Side-chain swaps in a nanobody against ribosomal protein uS17

The target is bacterial small ribosomal subunit protein uS17: MAEAIKRRKAKKTGVVTSDKMNKSVVVRVVRTVKHKVYKRYVRRSTTFMAHDETNQCRIGDTVEIIESRPLSARKRWRVYRVVRKAGGAAAQSSGGLSSTGTRSNLP

The starting binder is a 117-residue nanobody: EVQLVESGGGLVQPGRSLTLSCAASGSISDDYVMGWYRQAPGKQRELVAAIVDDNLGYADSVKGRFTISRDNAKNSIYLQMNSLRPEDTALYYCARREISDNGKGYWGQGTQVTVSS

Backbone model:
Amino acid sequence: MAEAIKRRKAKKTGVVTSDKMNKSVVVRVVRTVKHKVYKRYVRRSTTFMAHDETNQCRIGDTVEIIESRPLSARKRWRVYRVVRKAGGAAAQSSGGLSSTGTRSNLP
Amino acid sequence: EVQLVESGGGLVQPGRSLTLSCAASGSISDDYVMGWYRQAPGKQRELVAAIVDDNLGYADSVKGRFTISRDNAKNSIYLQMNSLRPEDTALYYCARREISDNGKGYWGQGTQVTVSS
């Protein structure tokens, strides 16, 4: 007897690139994918329109969006949570090396 | 990696204007959010203005007085500060943050703006 498998709603994390619409934001999601032939990592980005019921998201915020029942013909996502506020002090990465610039520094 | 160098700060009288500049050693477009932050003594750092793609965002306290802009040819962003007030006194930082799941944000060393009679 095959066991039942529950479907999970997809989640994506991205940066708000537009907040000009009422209760809607545009979120850019960047993914790194491995090219099958050349075995190199390539960056891809896709934009999504997501529902922001409380108008809490601002340009530059990192947000998580989740699949939603269609809210309109083209809006199938909603803001699940704000991961990092662009203006907030919390959850900022600190540069491990003090400098006037930055380095990419993921372990 | 990127180096960010802020300049243009100084001491000015209330009501006057200043333009801050931030030169970056690398790209400031496409995959990045660029911004200006400020921190007054004893206060938390706050976002002043941000730019990503063609979209601009401002803190409520500076709307209508400050304008962020970008010059891709010079890999620079600017902050035009008009109608300056004593409350705008702070250390101003240029920042670049990568647009990704675990994107990192980095700051320059800052340029001081002091608005005083």
């Amino acid at each position: 007897m095959a066991e039942a498998i529950k479907r999970r709603k997809a989640k994506k994390t991205g940066v708000v690139t537009s907040d000009k619409m009422n209760k809607s934001v545009v979120v850019r999601v960047v993914r790194t994918v491995k090219h099958k032939v050349y075995k190199r990592y390539v960056r891809r980005s896709t934009t999504f329109m997501a529902h922001d019921e409380t108008n809490q998201c601002r340009i530059g915020d990192t947000v998580e969006i989740i699949e939603s029942r269609p809210l309109s013909a083209r809006k199938r996502w909603r803001v699940y949570r704000v991961v990092r506020k662009a203006g907030g002090a919390a959850a900022q990465s600190s540069g491990g090396l003090s400098s006037t610039g930055t380095r990419s520094n993921l372990p | 990696e990127v180096q960010l160098v802020e300049s243009g700060g100084g001491l000015v009288q209330p009501g006057r204007s200043l333009t801050l500049s931030c030169a970056a050693s690398g790209s400031i477009s496409d995959d990045y959010v660029m911004g200006w932050y400020r921190q007054a003594p004893g206060k938390q750092r706050e976002l002043v203005a941000a730019i990503v793609d063609d979209n601009l965002g401002y803190a409520d306290s500076v709307k209508g007085r400050f304008t962020i802009s970008r010059d891709n040819a010079k890999n620079s962003i600017y902050l035009q500060m008009n109608s300056l007030r004593p409350e705008d006194t702070a250390l101003y930082y240029c920042a670049r943050r990568e647009i990704s799941d675990n994107g990192k944000g980095y700051w320059g060393q800052g340029t001081q703006v002091t608005v005083s009679s």

The site spans target strands and nearby loops, where Val15, Thr17 and Thr62 lie among the positively charged Arg28, Arg43 and Arg84. The nanobody meets it with its three binding loops, CDR1 to CDR3, and with framework residues Tyr37 and Leu47. Numbering runs sequentially along each chain, without an antibody scheme.

All structures and binding outcomes here are computed, not measured. Each round makes one or two swaps in the working design, meaning the best binder so far.

Round 1. Problem: With S100D in CDR3, does the binder hold the target any differently? Solution: Yes, it is predicted to lose hold. Binder Ser100 only grazes target Val30 and Arg43. Aspartate could in principle pair with that arginine, but the variant cannot be placed reliably, so contacts do not explain the loss. Ser100 stays.

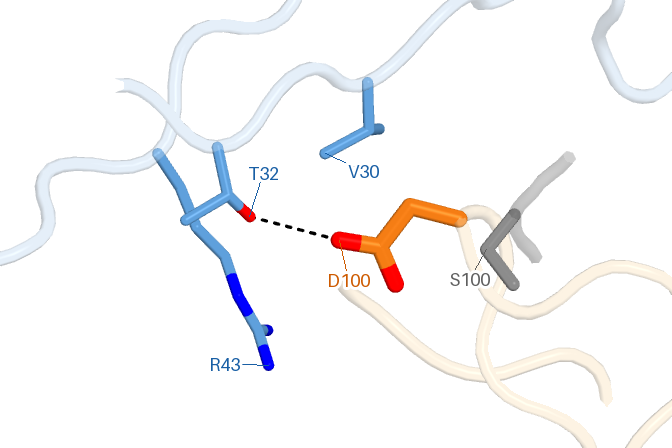
S100D near target Val30, Thr32 and Arg43, with the old side chain gray, the new one orange and target residues blue. Each close-up shows one of several predicted models, with close polar atoms joined by dashes; some don't hold up in repeat predictions, and the text doesn't count them.

Round 2. Problem: Verdict on D53G in CDR2? Solution: Detrimental, by prediction. Binder Asp53 forms a salt bridge with target Arg28, while the glycine variant has no dependable docking position. Glycine removes the charge and loosens the backbone, and either could contribute. The swap is dropped.

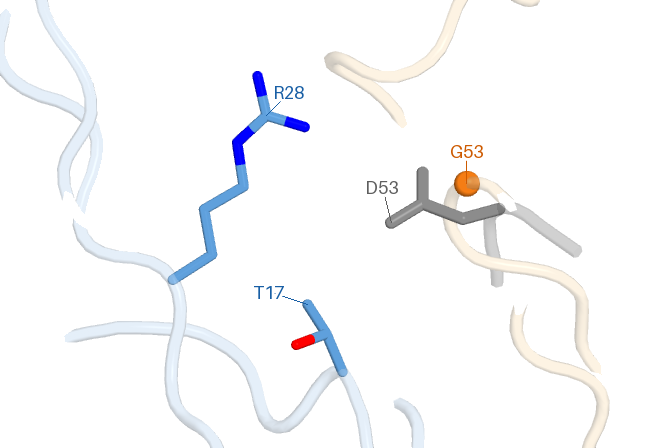
D53G beside target Thr17 and Arg28.

Round 3. Problem: Does I99E in CDR3 strengthen binding? Solution: No, predicted binding gets weaker. Binder Ile99 rests against target Val15 and Arg28, and with glutamate the fit becomes uncertain. An arginine neighbour might seem to invite an acid, but its long hydrocarbon stem, together with the valine, probably favors a nonpolar partner. Ile99 is kept.

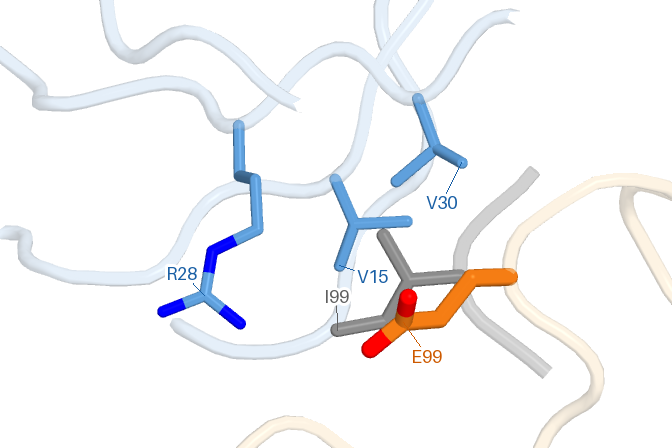
I99E laid onto the earlier design's pose, with target Val15, Arg28 and Val30.

Round 4. Problem: The claim is that D53N makes a better binder than the working design. Agree or disagree? Solution: Disagree; it is modelled to bind worse, with no clear placement. Asparagine keeps roughly the shape of binder Asp53 but cannot form its salt bridge to target Arg28. Together with the glycine result, this suggests that the charge matters, and Asp53 remains.

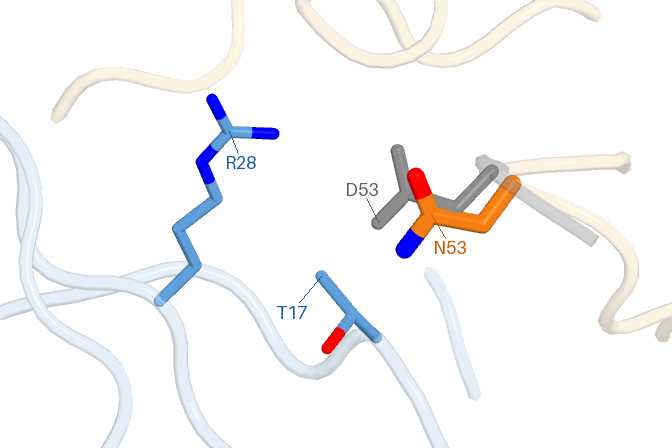
D53N beside target Thr17 and Arg28.

Round 5. Problem: How does N55L in CDR2 compare with the working design in affinity? Solution: It is predicted to fall short. Binder Asn55 hydrogen-bonds to the backbone of target Thr17 and lies against Thr17 and Ser18. A leucine side chain cannot make that bond, which may be why the variant finds no convincing fit. It is set aside.

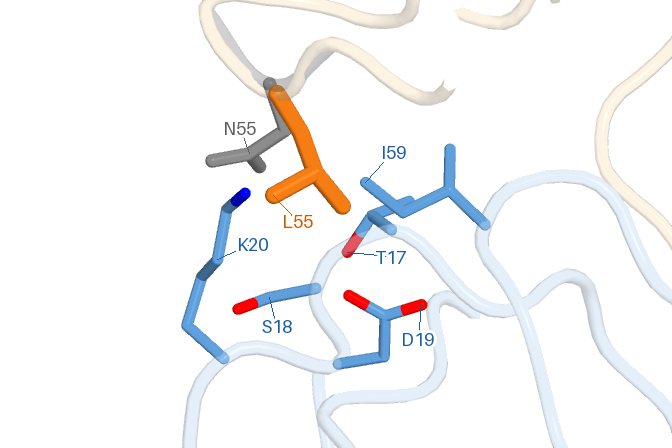
N55L overlaid on the earlier design's pose, near target Thr17, Ser18, Asp19, Lys20 and Ile59.

Round 6. Problem: If we swap in N55V/D101N, does the binder's hold change? Solution: Yes, its computed hold weakens, and its position becomes unclear. Valine gives up the amide with which binder Asn55 can bond to target Thr17. In CDR3, Asp101, which only brushes target Thr13, Val30 and Arg31, loses its charge. The two effects cannot be separated, and neither swap is kept.

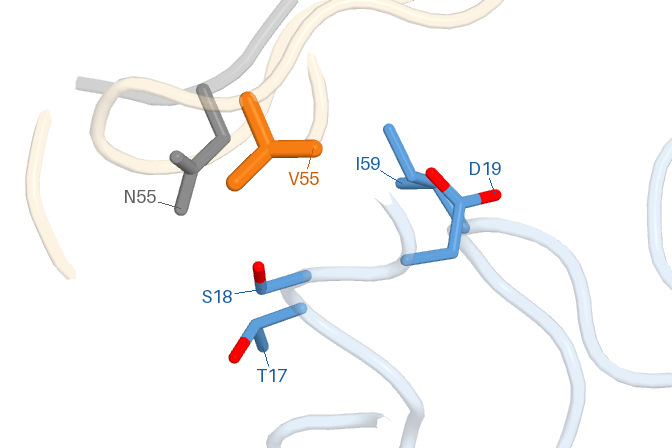
N55V near target Thr17, Ser18, Asp19 and Ile59.

Round 7. Problem: Verdict on G105E in CDR3? Solution: Detrimental to predicted binding. Binder Gly105 has no consistent target contact and the variant has no reliable placement, so contacts offer no explanation. The loop may need glycine's small size or backbone freedom. Gly105 stays.

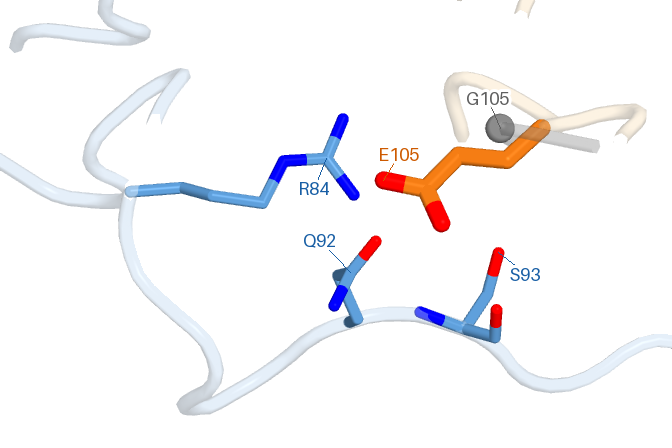
G105E laid onto the earlier design's pose, with target Arg84, Gln92 and Ser93.

Round 8. Problem: Does V52L in CDR2 strengthen binding? Solution: No, binding is expected to weaken. Binder Val52 sits against target Thr17, whereas the leucine variant does not settle into a trustworthy fit. Leucine is also nonpolar, but it is longer and branches farther out, so its shape may be the difficulty. The working design is unchanged.

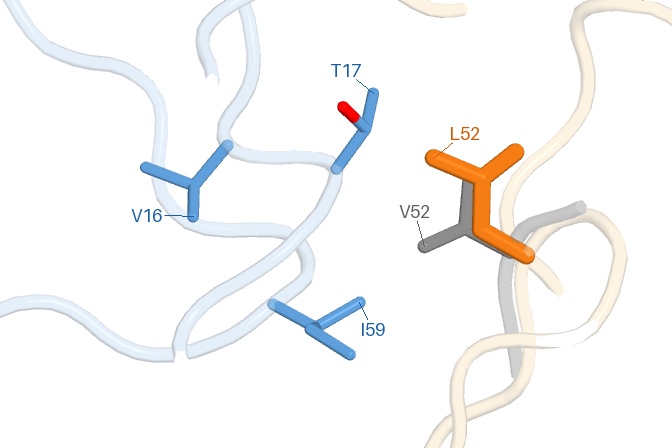
V52L beside target Val16, Thr17 and Ile59.

Round 9. Problem: The claim is that N55R improves on the working design. Agree or disagree? Solution: Disagree; predicted binding is worse, and the docking is uncertain. Arginine can donate hydrogen bonds, but it is probably too long to reproduce the close approach of binder Asn55 to the target's Thr17 backbone. It also brings positive charge to an arginine-rich target. Asn55 is retained.

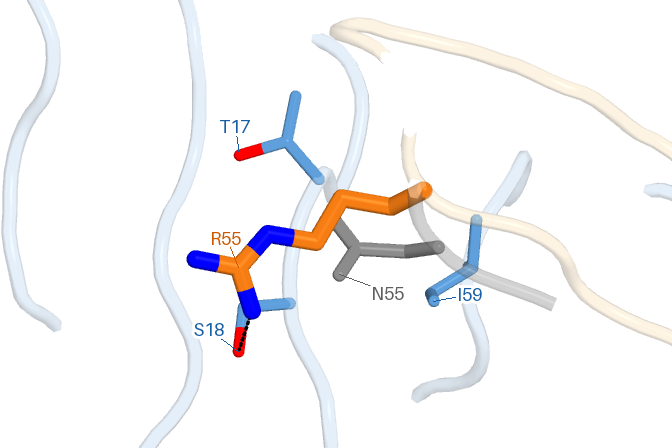
N55R near target Thr17, Ser18 and Ile59.

Round 10. Problem: How does D101V in CDR3 compare with the working design in affinity? Solution: It is predicted to outperform it by a wide margin. Where binder Asp101 only skims target Thr13, Val30 and Arg31, valine nestles against Thr13 and Thr62. Threonine methyl groups suit a small nonpolar partner, and valine likely avoids the cost of stripping water from a charge. The binder shifts and its Gly103 loses a backbone hydrogen bond to target Arg84, apparently an affordable loss. D101V enters the working design.

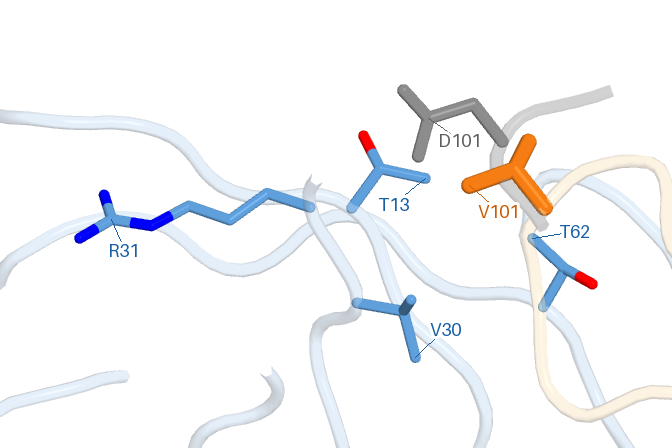
D101V among target Thr13, Val30, Arg31 and Thr62.

Round 11. Problem: With G57M/V101L, does the binder hold on any differently? Solution: Yes, it is modelled to lose hold. In CDR2, Gly57 hardly reaches target Ile59, while methionine lies against Arg58 and Ile59, and binder Val52 also meets Ile59 in the shifted complex. Leucine at 101 keeps the contact with target Thr13 but loses Thr62. That loss may outweigh the added packing, though either swap could be responsible. Both are dropped.

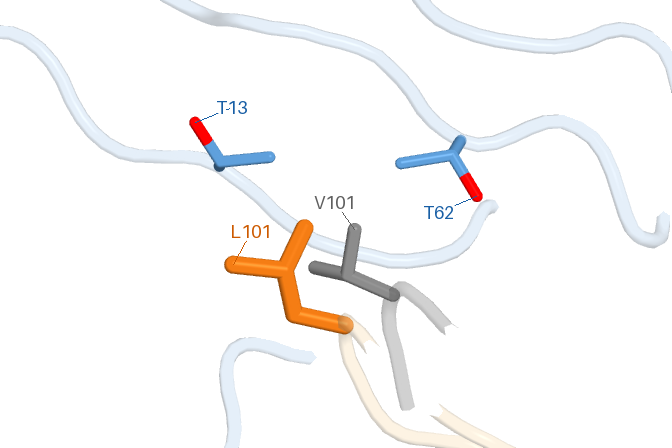
V101L beside target Thr13 and Thr62.

Round 12. Problem: Verdict on I99T/G105P, both in CDR3? Solution: Detrimental, as computed. The packing of binder Ile99 against target Val15 and Arg28 fades to glancing contacts with those residues and Val30. Proline at binder position 105 loses glycine's faint touch on target Asn105. The binder moves and its Glu98 gains a salt bridge to target Arg43, but this seems not to offset thinner packing, a stiffer loop, or both. Neither swap is carried forward.

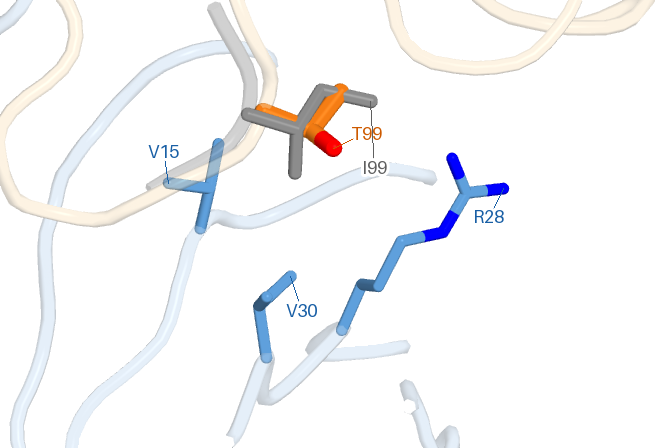
I99T near target Val15, Arg28 and Val30.

Round 13. Problem: Does N55Q/G57Y in CDR2 strengthen binding? Solution: No, predicted binding gets far weaker, and no credible fit emerges. In the working design, binder Asn55 bonds to the target's Thr17 backbone and touches Ser18, while Gly57 just reaches target Ile59. Glutamine moves the amide one carbon outward and tyrosine adds a large ring. Either could disturb the loop's seating, and the pair is discarded.

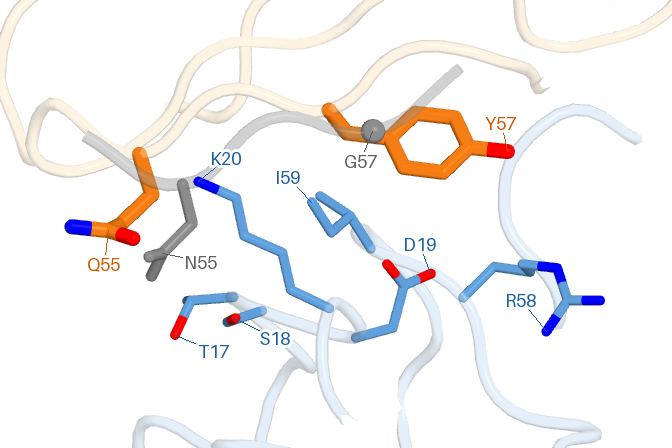
N55Q/G57Y with target Thr17, Ser18, Asp19, Lys20, Arg58 and Ile59.

Round 14. Problem: The claim is that A50F in CDR2 makes a better binder. Agree or disagree? Solution: Disagree; it is expected to bind far worse. Binder Ala50 lightly touches target Ile59, which might suggest a gap to fill. The phenylalanine variant cannot be docked with any certainty, however, plausibly because there is no room for a ring. Ala50 stays.

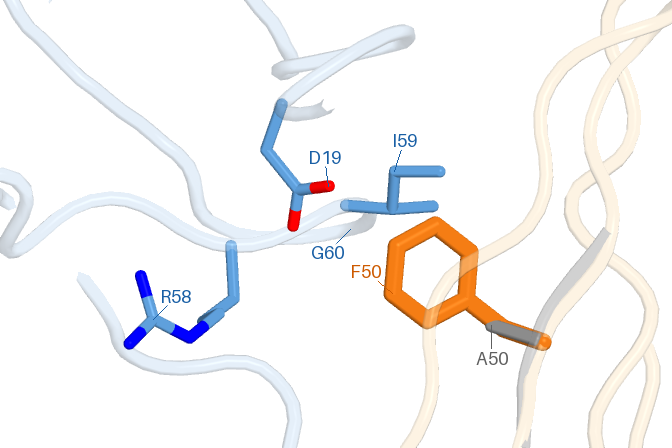
A50F overlaid on the earlier design's pose, with target Asp19, Arg58, Ile59 and Gly60.

Round 15. Problem: How does S100D compare in affinity with the working design, which now carries Val101? Solution: It is predicted to outperform it. Binder Ser100 only grazes target Val15, whereas aspartate rests on Val30 and forms a salt bridge with Arg43. As the binder shifts, its Tyr37 and Ala95 meet target Pro107 and its Leu47 meets Ala86, while its Asn55 loses packing against Ser18. The same swap loses in round 1, so its value depends on Val101, which perhaps positions the loop for the acid to reach its partner. S100D is carried forward.

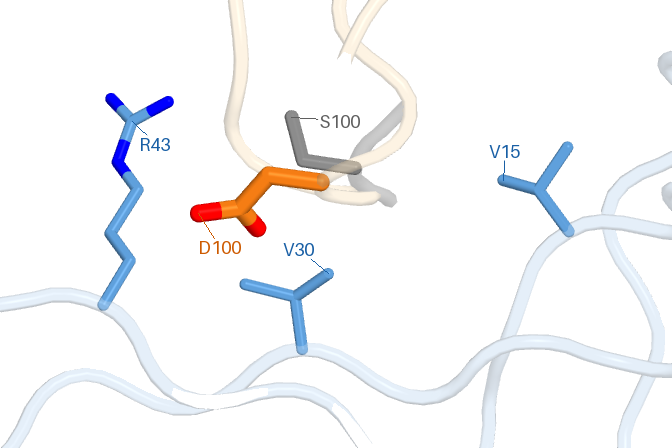
S100D near target Val15, Val30 and Arg43.

Round 16. Problem: If we swap in V52H/E98D, does the binder's hold change? Solution: Yes, it is predicted to hold on better. In CDR2, histidine lies against target Thr17 as valine does, and in CDR3 the shorter acid keeps the salt bridge to target Arg43. The binder shifts, and its Asp31 trades a salt bridge with target Arg28 for one with Arg43. Binder Val33 gains packing against Ile59 and Tyr37 against Gly87, while target Ala86 loses its hydrogen bond from Tyr37 and its contact with Leu47. The gain may come from this reseating, and neither swap can be credited alone. Both are kept.

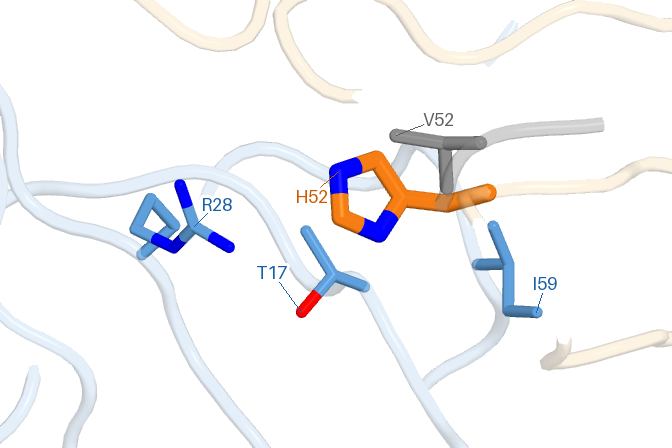
V52H beside target Thr17, Arg28 and Ile59.

The best design overall carries V52H/E98D/S100D/D101V, has a confidently modelled interface and is predicted to bind far better than the start: EVQLVESGGGLVQPGRSLTLSCAASGSISDDYVMGWYRQAPGKQRELVAAIHDDNLGYADSVKGRFTISRDNAKNSIYLQMNSLRPEDTALYYCARRDIDVNGKGYWGQGTQVTVSS

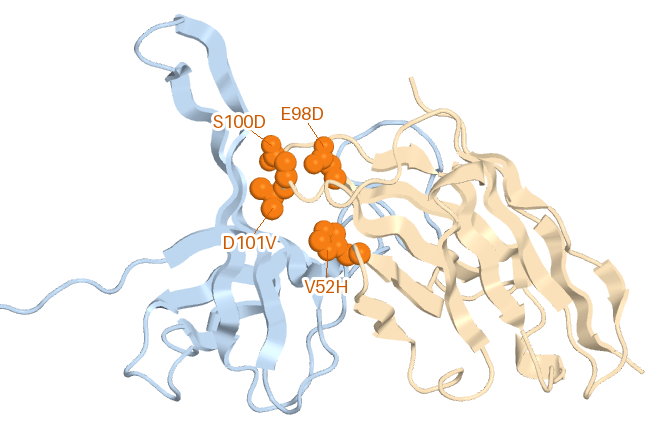
The whole final complex, with the target pale blue, the binder pale orange and the side chains that differ from the start as orange spheres.

What does this target want from a binder? The predictions favor compact nonpolar side chains against its strands, with acids near its arginines. In the final CDR3, Ile99 covers target Arg28 and Val30, and Val101 sits on Thr13 and Gly14. Binder Asp31 and Asp98 pair with target Arg43, while Asp100, favored only with Val101 present, ends up against Val30. Binder Arg97 hydrogen-bonds to target Gly60, Thr62 and Pro107, and the framework aromatics Tyr37 and Trp107 rest on target Gly87 and Pro107, though no swap tests these three positions.

In CDR2, the predictions favor aspartate at 53, asparagine at 55 and a small residue at 50. Glycine at 57 and histidine at 52 also look suitable, on the evidence of paired swaps only. The changes to avoid, as modelled, are neutralizing Asp53, replacing Asn55, putting a ring at 50 or leucine at 52, making position 99 polar, and replacing Gly105. Added contacts alone do not ensure better predicted binding, and a swap's value can reverse when its neighbour changes.